A histidine sits on a strand of the target, a DUF104 domain-containing protein from Chloroflexota, with valines on the neighboring strands and a leucine and a methionine on a nearby loop. The binder facing this site is a nanobody. Every structure and every change in binding described here comes from computation rather than measurement.

Target sequence: MIYKVSYVVVGKKHPGEIINMDTPPRVGDRVQLGDEMFEITEVVDLMPPRGEFAYLHATCRPVKQTSSTTETEDH

Starting nanobody: QVQLQESGGGLVQAGGSLRLSCAASGSSVSDYIIGWYRQAPGKQRELVAVIVFSLIPYADSVKGRFTISRDNAKNTVYLQMDSLRPEDTAVYYCNARPIYNLKIQYWGQGTQVTVSS

Co-folded model of the target and the binder:
Amino acid sequence: MIYKVSYVVVGKKHPGEIINMDTPPRVGDRVQLGDEMFEITEVVDLMPPRGEFAYLHATCRPVKQTSSTTETEDH
Amino acid sequence: QVQLQESGGGLVQAGGSLRLSCAASGSSVSDYIIGWYRQAPGKQRELVAVIVFSLIPYADSVKGRFTISRDNAKNTVYLQMDSLRPEDTAVYYCNARPIYNLKIQYWGQGTQVTVSS
């Protein structure tokens, strides 16, 4: 089955991206969008399973790879 | 929070066409997964079509006859319904889910479509 997946990233840095996959995206998976890595936090089936394609939408957040100690100015 | 208002329903003869509108306020439709659902008397509400970015899946029962589209300038999503059949008779609802919070859904009040033979 082909999974047509729409990915979005919280924080508006990455516009949506549509990727055809042969495995379903799962919450907790890592996905590379452009040259950055993201973690999937939510997945929904847009049109419950039909035909040769499944249509999914996944919400992602950045993977925190490098530490930043600016929390004292957090608002 | 988005508010949704459907319009464009009515009575039409079989083989005819209607265009439904889902006008949004409070937020941009481009920030949502937008779906059209329908519910006939005595039946469960069923998903008909969805639009998010360039992904536009349709239910098999309407594929080739219905077209969903989005006009971001008017903040409105449309459902063009062609080759209508009596079994398309239902209340049609617009649904919105934020693209970044899939646990939330917003619904319109619905618009009646009646297809006579």

Numbering runs sequentially along each chain, with no antibody scheme. At the start, the nanobody's CDR2 loop lies across the target's K4, S6, V8, G16, I18, L46, M47 and Y55. CDR3 meets target residues V8, V10, E42 to V44, T59 and the histidine, H57, which CDR1 also touches. Each design edits the template, meaning the best design so far, and is compared with it.

What is the predicted verdict on L to E at position 55, in CDR2?

Result: Strongly detrimental. The binder's L55 rests against the target's K4, S6, I18 and Y55, whereas the glutamate design finds no reliable pose. Even with a lysine nearby, this patch probably suits a nonpolar side chain better than a charge that is costly to bury. The template keeps leucine.

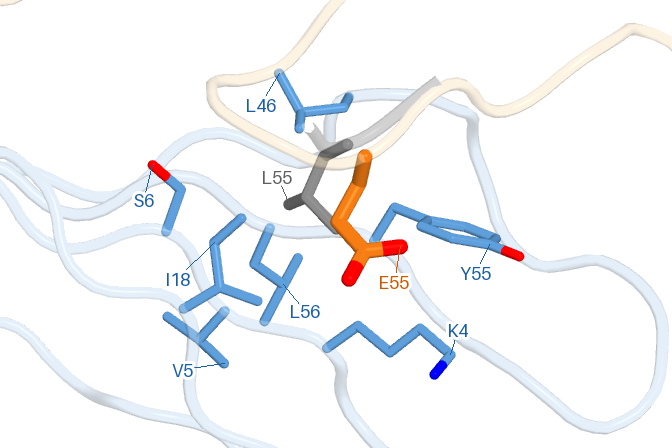
L to E at position 55, laid onto the template's pose near target K4, S6, I18 and Y55, with the old side chain gray, the new one orange and target residues blue. The close-ups each come from a single predicted structure, whose polar contacts are dashed; the discussion ignores those that don't recur across predictions.

What effect is Y to R at position 58, also in CDR2, expected to have on binding?

Result: Strongly negative. Both side chains only graze the target's M47, while elsewhere the binder's L102 loses contact with target V43. That hardly explains so large a drop. The ring may support the nanobody's own structure, and it stays.

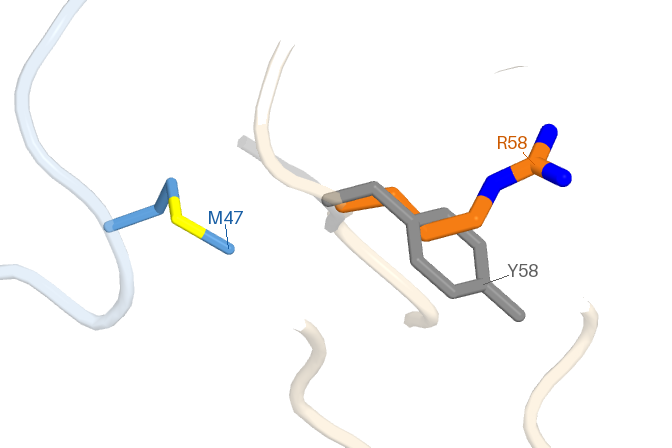
Y to R at position 58, beside target M47.

Does L to R at position 55 raise, lower or preserve predicted binding?

Result: It lowers it sharply, and the edit is dropped. Leucine's fit against target K4, S6, I18 and Y55 gives way to a complex that cannot be placed with confidence. Since both charges fare badly, the loss of a fitted nonpolar group seems more important than the sign of the charge.

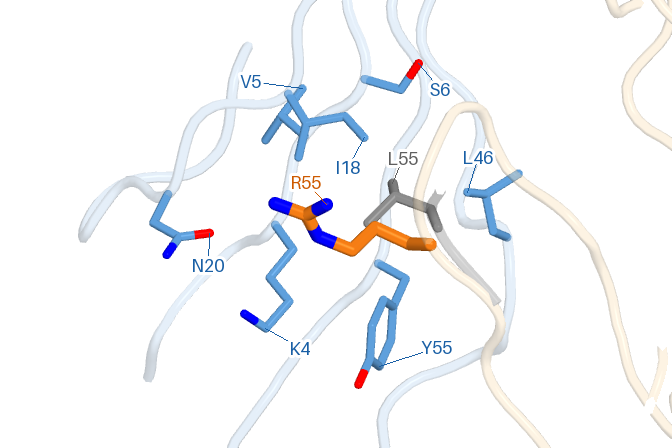
L to R at position 55, laid onto the template's pose near target K4, S6, I18 and Y55.

How is L to V at position 55 judged in the prediction?

Result: Strongly detrimental, so leucine remains. Again no dependable pose emerges. Valine is nonpolar, but it is shorter and branches next to the backbone, so it may not reach across the target patch from K4 to I18. Hydrophobicity alone appears insufficient.

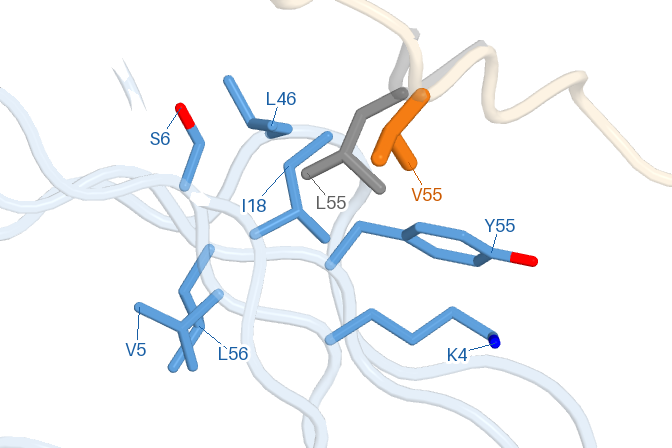
L to V at position 55, laid onto the template's pose near target K4, S6, I18 and Y55.

What is the computed effect of I to L at position 33, in CDR1?

Result: Negative. Isoleucine touches target L46 and H57, but leucine reaches only L46. The binder's V50 also parts from target L46, and CDR3 loses backbone hydrogen bonds to target T59 and E42. A new salt bridge from binder D60 to target R50 does not make up the difference. Isoleucine is retained, its branching apparently a better match for this spot.

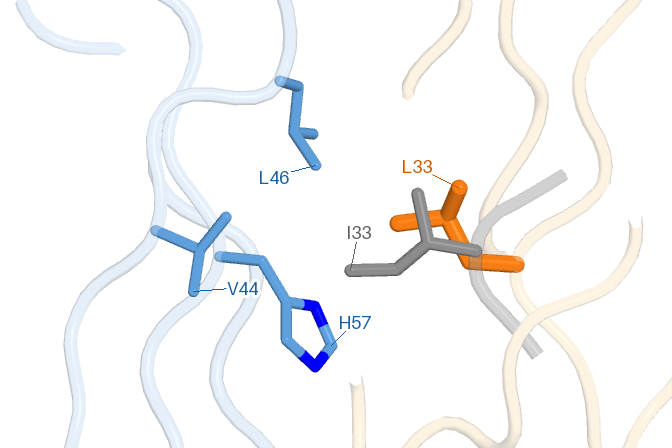
I to L at position 33, with target V44, L46 and H57.

Is V to F at position 50, in CDR2, predicted to strengthen, weaken or preserve binding?

Result: It weakens it greatly. Phenylalanine keeps valine's contact with target L46 and adds M47, and binder F53 picks up target I18. However, binder I33 loses target L46, while binder I99 loses its packing against target H57 and its backbone bond to T59. The ring probably props neighboring residues away from the surface. Valine stays.

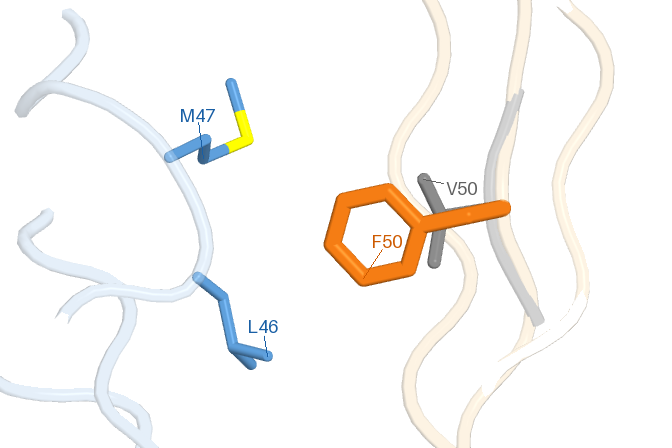
V to F at position 50, with the old binder laid onto the new pose beside target L46 and M47.

What is the computed verdict on P to N at position 98, in CDR3?

Result: Beneficial, and this design becomes the template. Neither residue holds a lasting contact with the target, so the contacts do not explain the gain. Proline restricts the backbone, and replacing it may let the adjacent binder residues I99 and Y100 settle more comfortably.

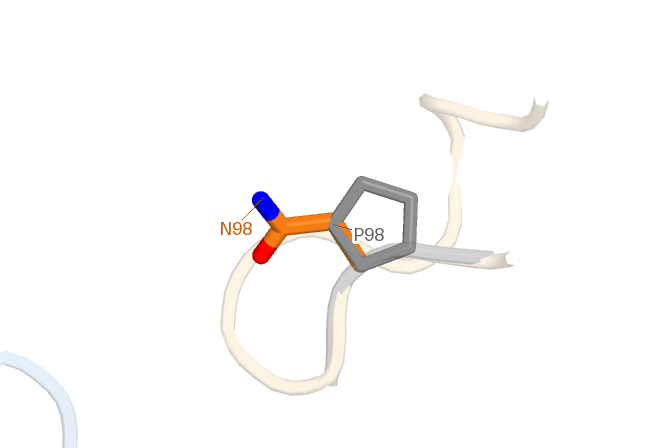
P to N at position 98, with no target residue close enough to draw.

What does L to G at position 55 do to modelled binding?

Result: The effect is strongly negative, and the edit is discarded. In this template, leucine lies against target K4, S6 and I18, and glycine holds none of them. The pose shifts: binder I56 meets target I18, but binder V50 leaves target L46 and binder P57 leaves target M47 and Y55. Leucine seems to anchor much of CDR2.

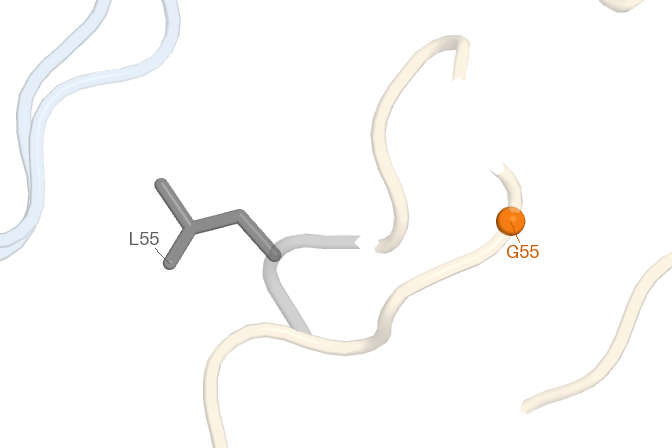
L to G at position 55, with the old binder laid onto the new pose and no target residue close enough to draw.

Does L to M at position 102, in CDR3, raise, lower or preserve expected binding?

Result: It lowers it. Leucine makes a backbone hydrogen bond to target E42 and nestles against E42, V43, V44 and H57. Methionine keeps all of this except V43, and binder F53 gains target S6. A flexible, unbranched chain probably fills the space less snugly, and the template keeps L102.

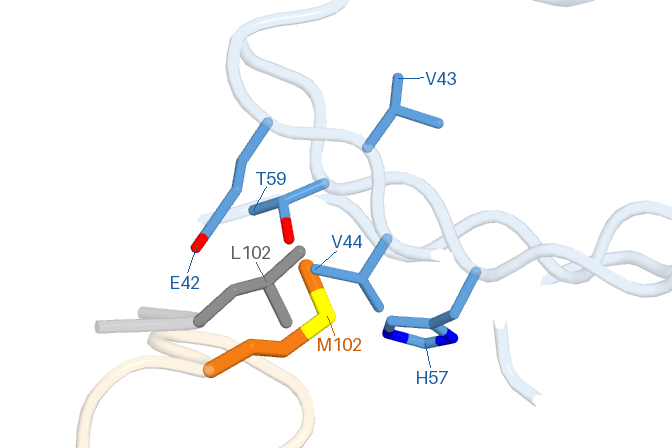
L to M at position 102, among target E42, V43, V44, H57 and T59.

What verdict does the prediction give Q to D at position 105, in CDR3?

Result: Beneficial, and the edit joins N98 in the template. Neither side chain engages the target steadily. Elsewhere, binder F53 gains target S6 and binder L102 gains target T59, while binder I99 gives up its backbone bond to T59. The benefit may come indirectly, through a small adjustment in how the loop sits.

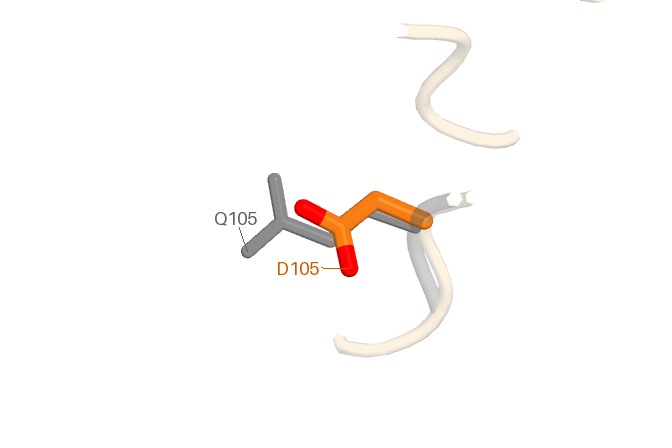
Q to D at position 105, with no target residue close enough to draw.

What is the predicted effect of Y to F at position 58?

Result: Neutral. Either ring merely brushes target M47, and the template keeps tyrosine. Set beside the arginine design, this suggests that the aromatic ring matters while its hydroxyl is dispensable.

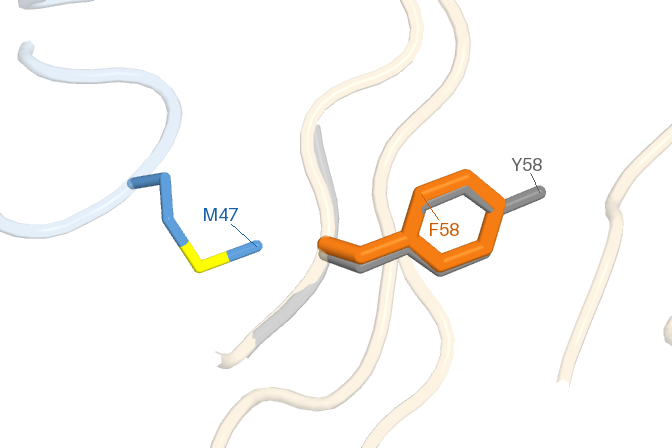
Y to F at position 58, beside target M47.

Does N to R at position 101, in CDR3, raise, lower or preserve computed binding?

Result: It lowers it, so asparagine stays. Asparagine lightly touches target E42 and T59, while arginine only skims E42 and forms no salt bridge. Binder Y100 gains a hydrogen bond to the backbone of target K12, F53 gains target G16, and L55 trades target S6 for Y55. These mixed changes leave the cause unclear, but placing a positive charge near a glutamate does not guarantee a pairing.

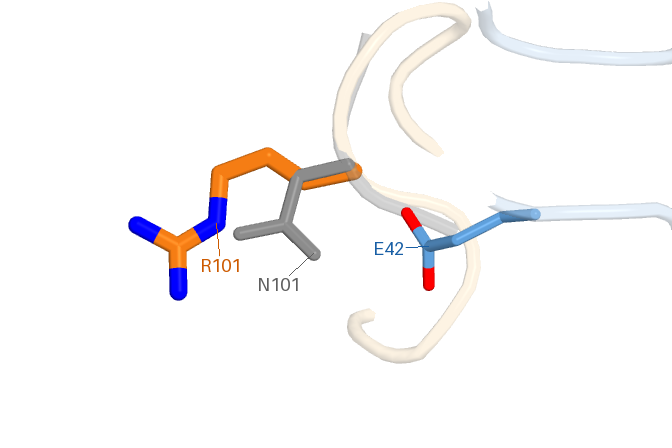
N to R at position 101, near target E42.

What is the modelled verdict on L to W at position 55?

Result: Strongly detrimental, and the template is unchanged. Leucine now touches target K4, S6, I18 and L46, and tryptophan keeps these and adds Y55. But binder V50 and V52 both lose target L46, and binder F53 moves from target S6 toward G16. The large ring seems to make its own contacts at its neighbors' expense.

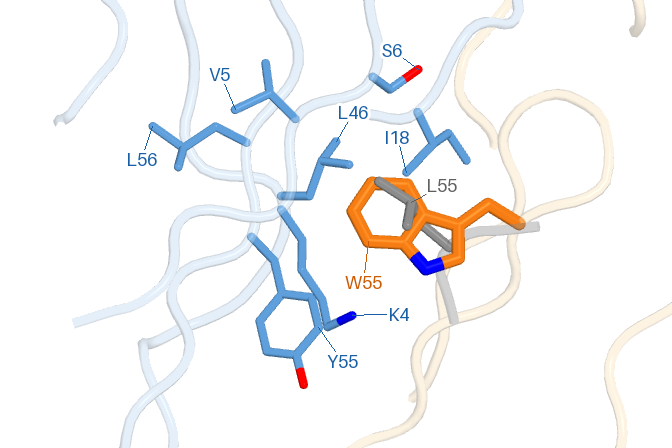
L to W at position 55, with target K4, S6, I18, L46 and Y55.

How is D to K at position 105 expected to affect binding?

Result: The effect is neutral, and aspartate is kept. Lysine likewise has no persistent contact with the target. Because reversing the charge changes little, the earlier gain at this position is unlikely to depend on a negative charge.

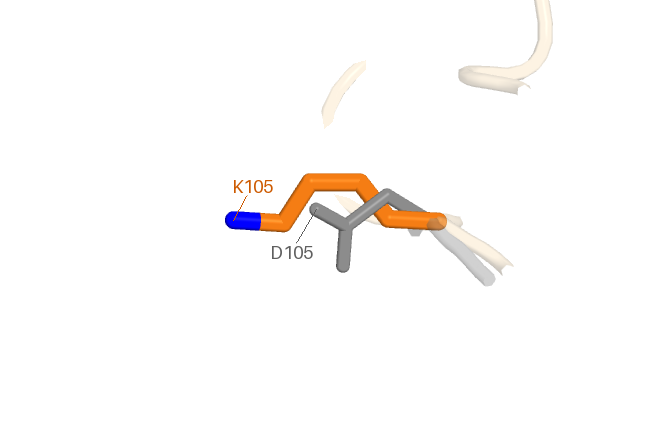
D to K at position 105, with no target residue close enough to draw.

Is L to I at position 102 predicted to raise, lower or preserve binding?

Result: It lowers it. Isoleucine retains the backbone bond to target E42 and the packing against E42 and V44, but loses leucine's contacts with V43, H57 and T59. Leucine, which stays, branches farther from the backbone, and that probably puts its bulk where the target has room.

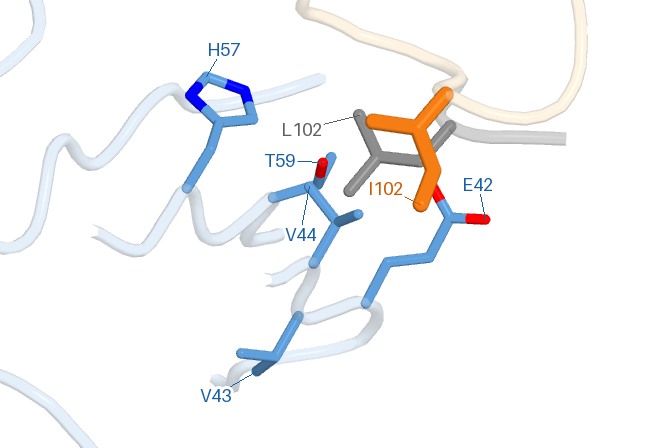
L to I at position 102, among target E42, V43, V44, H57 and T59.

What is the predicted verdict on K to R at position 103, in CDR3?

Result: Neutral, so lysine remains. It forms a salt bridge with target E42 in the starting design but scarcely reaches it in this template. Arginine restores the bridge without a clear gain, perhaps because water competes for both charges.

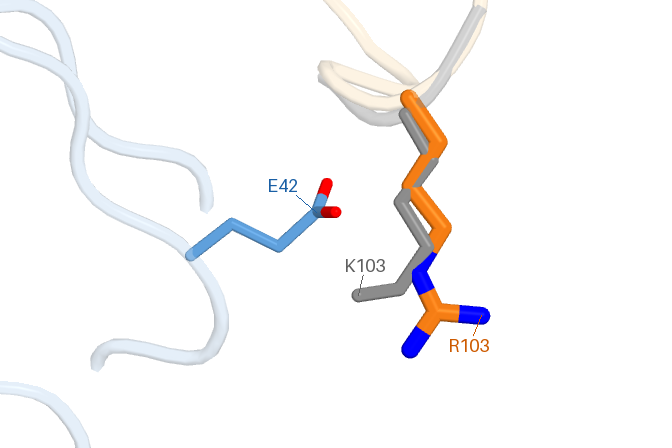
K to R at position 103, near target E42.

What effect does L to G at position 102 have on computed binding?

Result: Strongly negative, and the edit is set aside. The backbone bond to target E42 survives, but all of leucine's packing against E42, V43, V44, H57 and T59 disappears. Binder F53 and L55 also lose target S6, picking up G16 and Y55 respectively. Every replacement tried at 102 keeps that bond and still falls behind, which suggests that side-chain fit makes the difference.

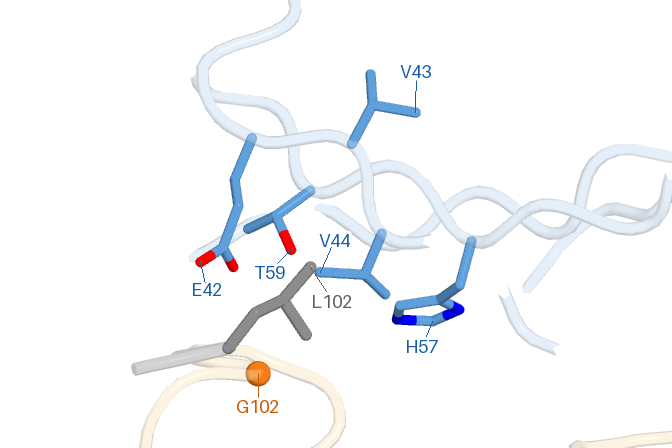
L to G at position 102, among target E42, V43, V44, H57 and T59.

Does P to I at position 57, in CDR2, raise, lower or preserve modelled binding?

Result: It lowers it sharply, and proline stays. Isoleucine keeps proline's contacts with target M47 and Y55 and adds L46, and binder I99 regains its backbone bond to target T59. However, binder L55 loses target K4 and S6, binder F53 trades S6 for G16, and binder K63 comes close to the like-charged target R50. Proline's compact, rigid ring may hold CDR2 in register.

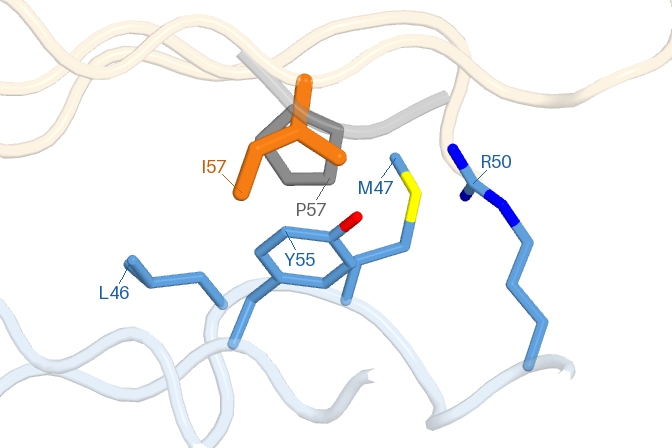
P to I at position 57, with target L46, M47, R50 and Y55.

The best design overall carries P to N at position 98 and Q to D at position 105. It is predicted to bind far better than the starting nanobody, with a confidently modelled interface, although neither edited residue makes steady contact with the target.

Final nanobody: QVQLQESGGGLVQAGGSLRLSCAASGSSVSDYIIGWYRQAPGKQRELVAVIVFSLIPYADSVKGRFTISRDNAKNTVYLQMDSLRPEDTAVYYCNARNIYNLKIDYWGQGTQVTVSS

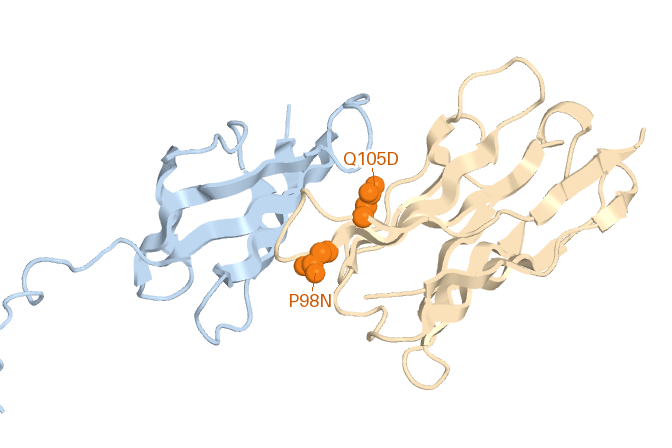
The whole final complex, with the target pale blue, the binder pale orange and the side chains that differ from the start as orange spheres.

For this target, the predictions favor closely fitted nonpolar side chains, led by two binder leucines. L55 covers target K4, S6, I18 and L46. L102 fills the space by target E42, V43, V44, H57 and T59 while its backbone bonds to E42. Around the target's L46 and M47, the favored binder residues are isoleucine at 33, a small valine at 50 and proline at 57, with an aromatic ring at 58.

Other binder residues complete the modelled interface but are not tested by edits. V52 and L47 meet target L46 and M47 respectively, F53 covers target S6 and V8, and Y100 lies along target V8 to V10. I99 packs against and hydrogen-bonds to target H57, and D60 pairs with target R50.

The predictions argue against charging, shrinking or enlarging binder position 55, reshaping 102, adding bulk at 50 or 57, and placing arginine at 58 or 101. An added contact or salt bridge is no assurance of better predicted binding, especially when neighbors lose theirs. The predictions favor leaving the fitted core intact and adjusting the CDR3 residues just outside it, with asparagine at 98 and either aspartate or lysine at 105.